Variants of a minibinder against a sigma-70 region 4 protein

The target is an RNA polymerase sigma-70 region 4 domain-containing protein from Bacillota.

Target sequence: MMDRKQLKKYKSNKRRIAGIKKTIDRLVEQLDNVPVVPGKVTKSGDEFPYIEQHVKVVMEEPKEATRLKERIREKRQDLGRLEQENEEVEKYISQLPVGMKKEIFEMVYLDGMTQKEAGESLGYTQARVSQVIKDL

Starting binder sequence: SEERLIELKNEAVKMMKEKGFSEDEIEEFEDEANFLMEEGASIEEILDVIEDIPVMLGESAEALKKRYAQ

In silico complex, binder last:
């Protein structure tokens, strides 16, 4: 069920998630700074004979705001997909039985250690680590 | 600048080819780098990706860092 390609992409996806979050924050701030301009003017109802006519302004969303909202939505969808992929990796590894395989998977895939580095940390040869990883 | 980011990415790919990385490994790096550049990544953020490429790039990654992070 767990795809080895998805395991290998965990750290890369963490960086992509961080990048998308920064983009979303920038787009949200840009959206908040879009000026509201009158798109059309409607005349309110009754008038008094001696005062200026009250004009009801109906505000239309500028095209720029619409484009920003669409970009934010698209980025949030992409973020959700990446977060779900990485949550699946975390869940898979968290459900492994306590033992050597779980420790190796945490070091190699979640922490981004090489198989050699994980072996050195745990006292195993890289060949032993490689055998454990092949049993996915 | 965007030009410097593209140059950095291309130099890293060249170094990966010289070190014998597979086409799949190079494609994965390029995909991530291009993705991050589109999201506004800095030179340092791309250098962080390069430093995570297996230790075979060691001194080459440091040379890129020195050249581009000035």

Every structure and binding outcome here is a computational prediction, and none comes from an assay.

The starting binder is our first baseline, the best design so far, and the first mutation is Glu39 to Gln. From the binder's second helix, Glu39 rests against target Gly19, hydrogen bonds with Thr23, makes backbone hydrogen bonds with Thr23 and Arg26, and forms a salt bridge with Lys75. Predicted affinity falls sharply relative to the baseline. The variant has no reliably modelled position on the target. Glutamine has nearly glutamate's shape but no charge, so the attraction to Lys75 probably matters.

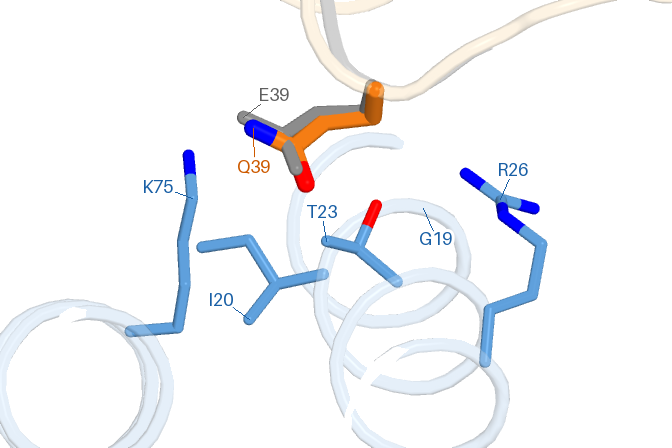
Binder Glu39 to Gln is overlaid on the baseline pose, with the old side chain gray, the new one orange, and target Gly19, Ile20, Thr23, Arg26 and Lys75 blue. Throughout, dashed lines are the polar contacts of just the one model drawn; only those that persist from model to model count as bonds in the text.

Binder Glu39 to Asp keeps the charge that pairs with target Lys75, on a side chain one carbon shorter. Compared with the baseline, this variant shows a large loss of predicted affinity. Again no dependable complex emerges, which suggests that the position needs reach as well as charge.

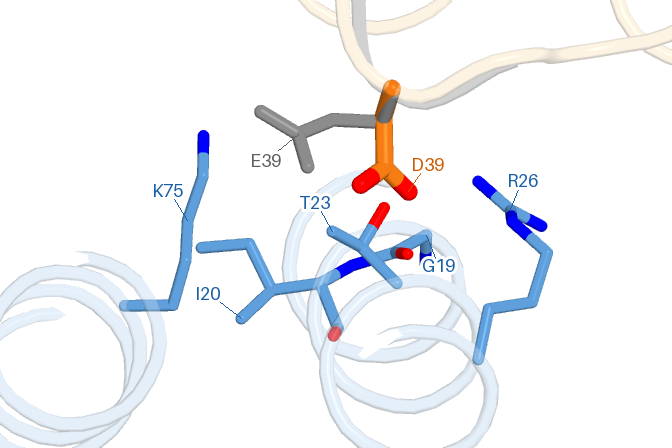
Binder Glu39 to Asp is overlaid on the baseline pose near target Gly19, Thr23 and Lys75.

Leu57 to Lys changes a binder loop residue that has no consistent contact with the target. Here is how it fares: it is predicted to bind far better. Lys57 forms a salt bridge with target Glu117, so the long, positive side chain likely adds an anchor that leucine cannot offer. This variant becomes the baseline, and Lys57 is carried forward.

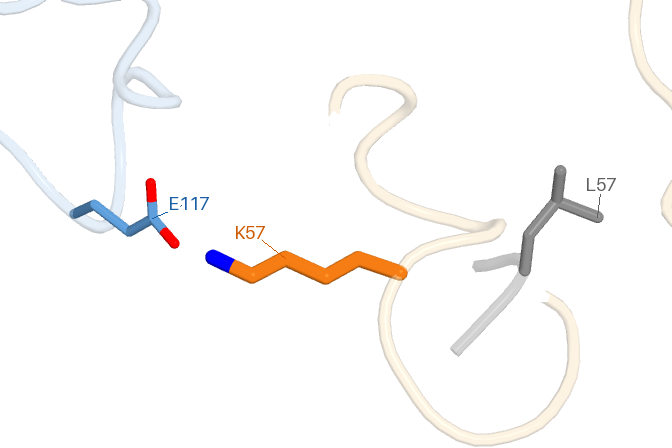
Binder Leu57 to Lys is shown with target Glu117, the earlier binder overlaid on the variant's pose.

Val49 to Ala trims a residue in the binder's third helix that lies against target Arg15. Computed affinity drops steeply from the baseline. Alanine still touches Arg15, and binder Asp52 now packs against that arginine too, so the contacts alone do not explain the drop. Valine may cover the arginine's hydrocarbon stem more fully.

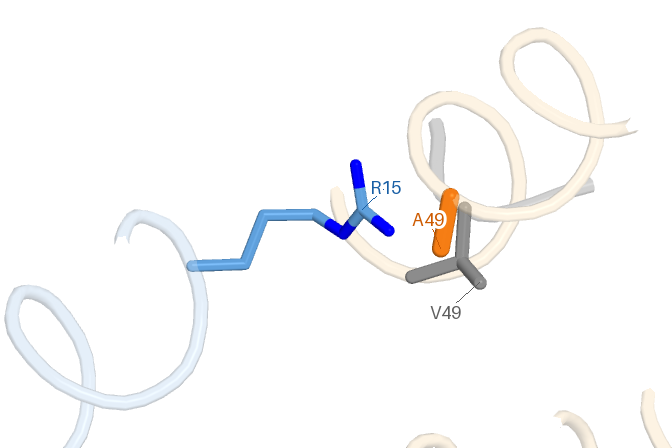
Binder Val49 to Ala is shown beside target Arg15.

Asp52 to Glu lengthens a residue in the binder's third helix that leans on target Lys11 and forms salt bridges with Lys11 and Arg15. Against the baseline, the variant shows a large predicted loss of affinity. Glutamate keeps the salt bridges but gives up the packing against Lys11. Charge alone seems insufficient, and the shorter aspartate probably fits more closely.

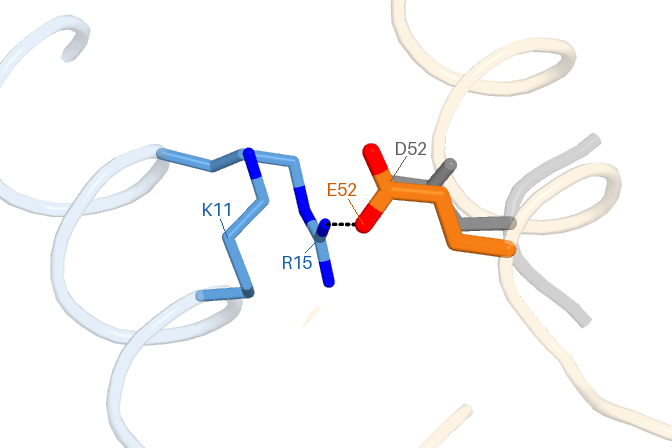
Binder Asp52 to Glu is shown with target Lys11 and Arg15.

Binder Val49 to Glu places an acid where valine meets target Arg15. The upshot is that it is expected to bind much worse. Its placement on the target is uncertain. An acid beside an arginine can look attractive, but this result and the alanine one suggest that the position supplies nonpolar bulk.

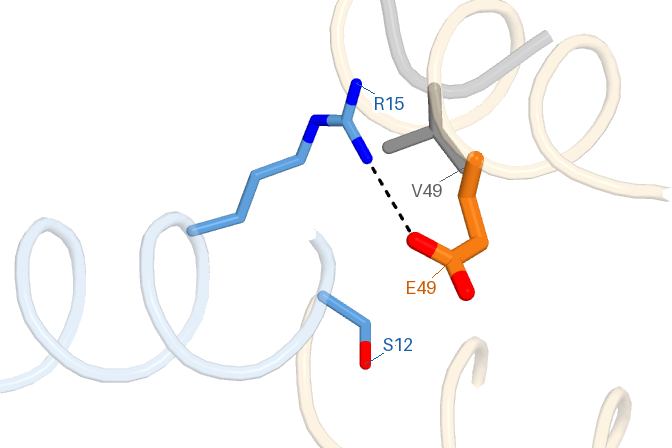
Binder Val49 to Glu appears with target Ser12 and Arg15.

Leu36 to Asp alters a residue in the binder's second helix that also rests on target Arg15. Modelled affinity decreases greatly relative to the baseline, and no trustworthy bound arrangement is found. Aspartate likely removes a hydrophobic surface and crowds more negative charge into an already acidic patch.

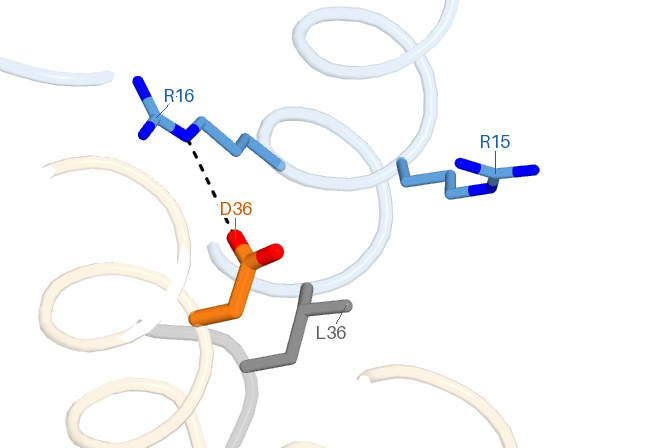
Binder Leu36 to Asp appears with target Arg15 and Arg16.

Asp31 to Asn neutralizes a residue in the binder's second helix that only grazes target Arg16. Compared with the baseline, the variant loses predicted affinity. Asparagine grazes Arg16 too, and binder Asp52 gains packing against target Arg15, so the contacts give no clear cause. Longer-range attraction to this positively charged target helix may be reduced.

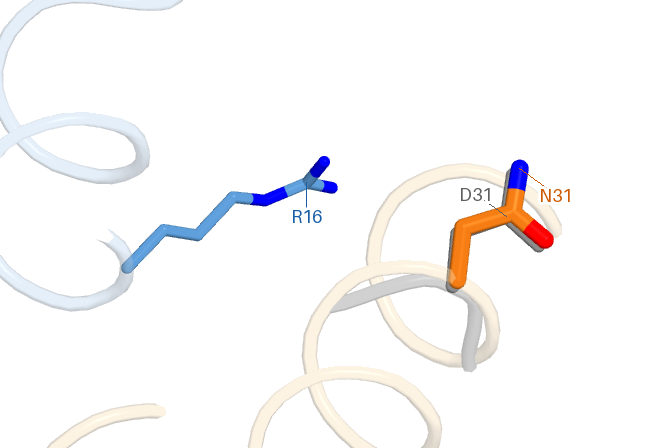
Binder Asp31 to Asn is drawn beside target Arg16.

Binder Asp52 to Val swaps the partner of target Lys11 and Arg15 for a branched, nonpolar residue. As for the outcome, it is predicted to bind far worse. Valine merely brushes Arg15, and binder Leu36 loses its packing there as well. Removing the salt bridges appears to loosen the neighboring interface.

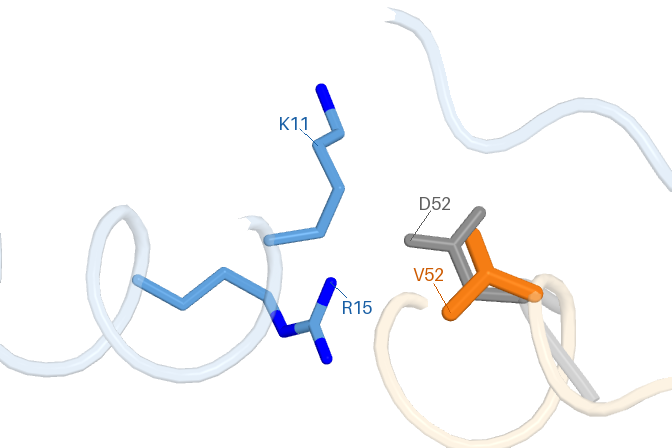
Binder Asp52 to Val is drawn with target Lys11 and Arg15.

Binder Asp52 to Thr offers target Lys11 and Arg15 a hydroxyl in place of the carboxylate. Predicted affinity decreases from the baseline, though less severely than with valine. Threonine hardly reaches Arg15, and binder Leu36 and Val49 both stop packing against it. A small polar residue may be a closer stand-in for aspartate, but the contacts do not account for the milder loss.

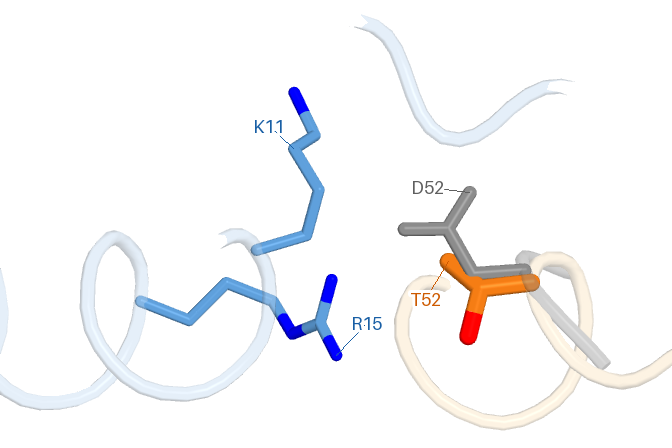
Binder Asp52 to Thr is shown near target Lys11 and Arg15.

Glu32 to Trp changes a residue in the binder's second helix that packs and hydrogen bonds with target Ser12 and forms a salt bridge with Arg15. Next to the baseline, the variant shows a large loss of computed affinity. It cannot be placed on the target with confidence. Lost polar contacts, added bulk or both could be responsible.

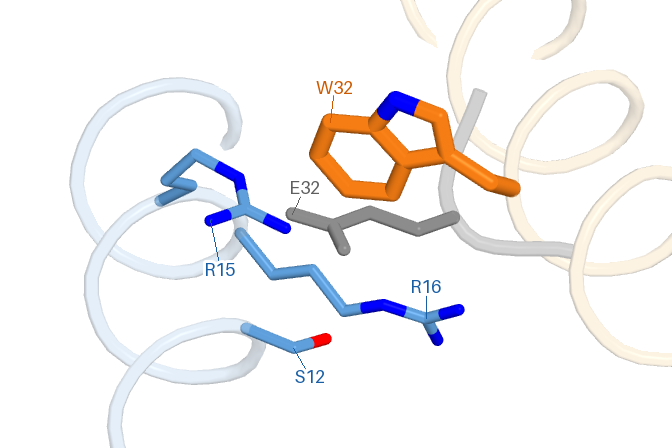
Binder Glu32 to Trp is shown with target Ser12, Arg15 and Arg16.

Binder Glu39 to Ser shrinks a residue that, in the current baseline, contacts target Gly19, Thr23 and Lys75. The verdict is that it is expected to bind much worse. Serine stays against Gly19 and makes a backbone hydrogen bond with target Arg26, but the Thr23 bonds and the Lys75 salt bridge are gone. This again points to a need for both length and charge.

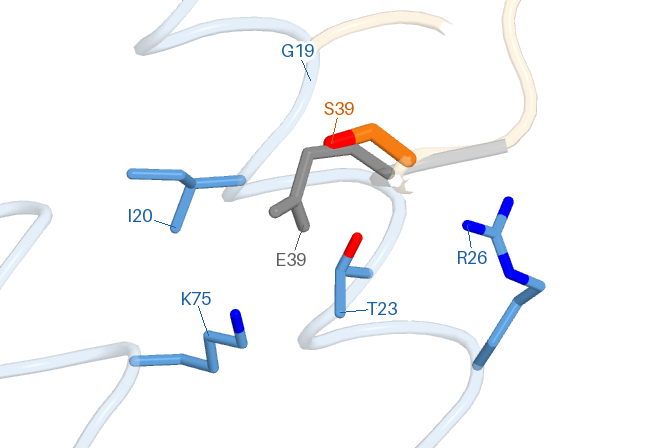
Binder Glu39 to Ser appears with target Gly19, Thr23, Arg26 and Lys75.

Binder Asp52 to Tyr puts an aromatic ring where the acid pairs with target Lys11 and Arg15. Modelled affinity falls far below the baseline, with no reliable structure for the complex. Aromatic rings can stack against positive side chains, but here that apparently cannot replace a compact acid.

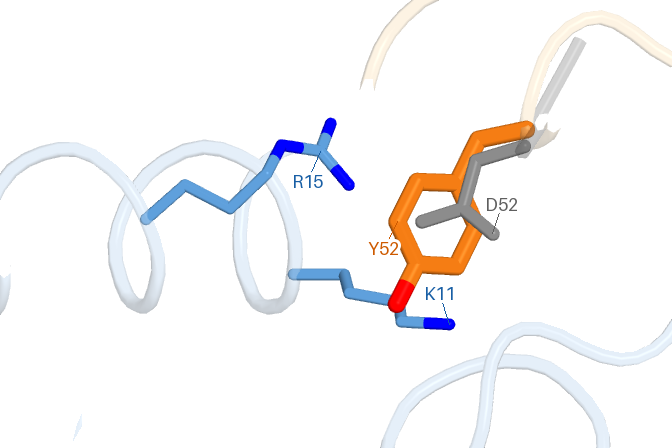
Binder Asp52 to Tyr is overlaid on the baseline pose near target Lys11 and Arg15.

Phe35 to Trp enlarges a ring on the binder's second helix that sits against target Arg16 and Ile20. Compared with the baseline, the variant shows a large loss of predicted affinity. Tryptophan touches the same residues, so the contacts leave the result unexplained. Its larger ring may fit this surface less comfortably.

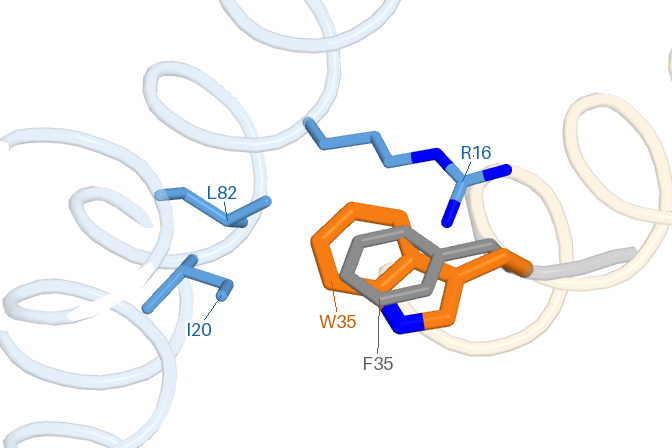
Binder Phe35 to Trp is drawn with target Arg16, Ile20 and Leu82.

Phe21 to Ala removes a ring from a binder loop position that makes no lasting contact with the target. Here is the result: it is predicted to bind better. Alanine has no regular target contact either, but binder Lys57 now packs against target Thr114, while binder Pro54 ceases to. The effect is presumably indirect, perhaps a small shift in how the binder sits. This variant becomes the baseline, carrying both Ala21 and Lys57.

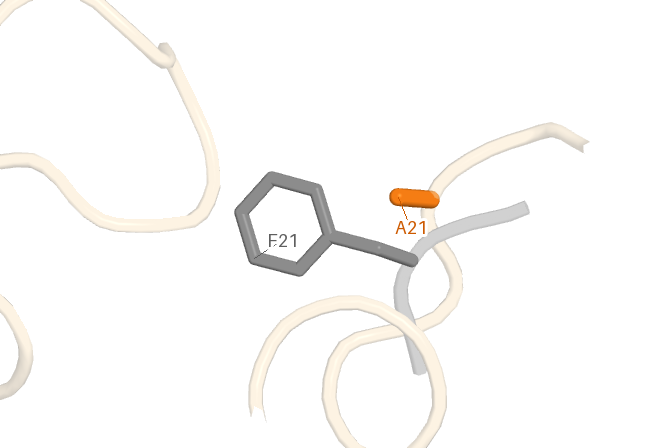
Binder Phe21 to Ala is shown with no target residue near enough to draw.

Binder Glu39 to Trp brings a large aromatic group to the position touching target Gly19, Thr23 and Lys75. Predicted affinity decreases sharply from the new baseline, and the bound position is unresolved. Tryptophan cannot form the salt bridge and probably crowds the target helix at Gly19.

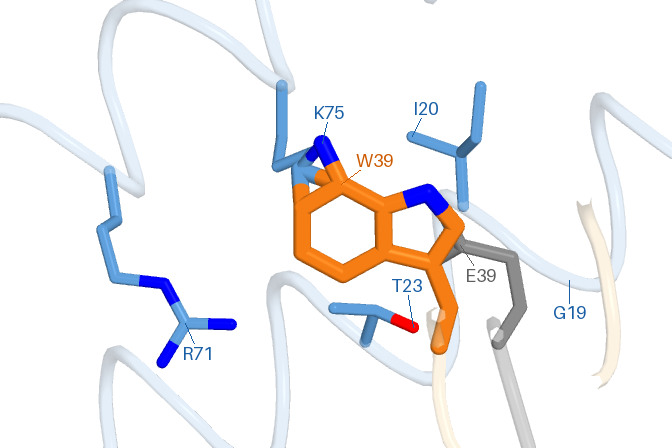
Binder Glu39 to Trp appears with target Gly19, Thr23, Arg71 and Lys75.

The best design overall combines Leu57 to Lys with Phe21 to Ala. It is predicted to bind far better than the starting binder, and its interface is modelled with confidence.

Final binder sequence: SEERLIELKNEAVKMMKEKGASEDEIEEFEDEANFLMEEGASIEEILDVIEDIPVMKGESAEALKKRYAQ

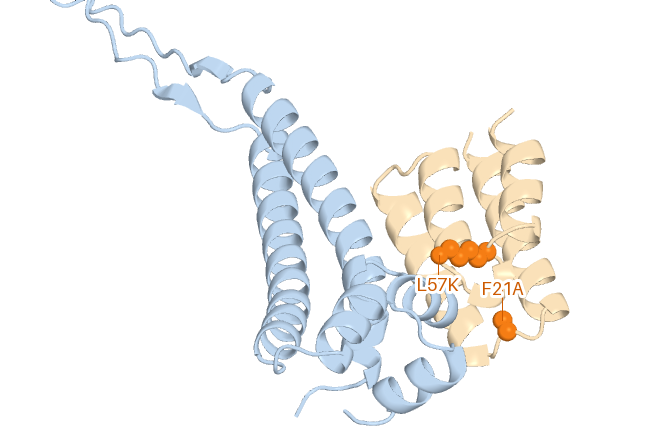
The whole final complex shows the target in pale blue and the binder in pale orange, with side chains that differ from the start as orange spheres.

The predictions favor a binder that meets this target's basic helical face with acids of particular lengths. These are Glu32 for target Ser12 and Arg15, the long Glu39 for target Thr23 and Lys75, and the short Asp52 for target Lys11 and Arg15. At the edge, binder Asp31 is preferred to its neutral amide. Binder Glu45 pairs with target Lys22, though no variant tests it.

Among these charges, the predictions favor nonpolar side chains of a fitting size, with binder Leu36 and Val49 against target Arg15 and binder Phe35 against target Arg16 and Ile20. In the binder's loops, they favor Lys57 to reach target Glu117, and alanine over phenylalanine at position 21. They argue against neutralizing or resizing the central acids, placing acids at 36 or 49, shrinking Val49, and introducing larger aromatic side chains at 32, 35, 39 or 52.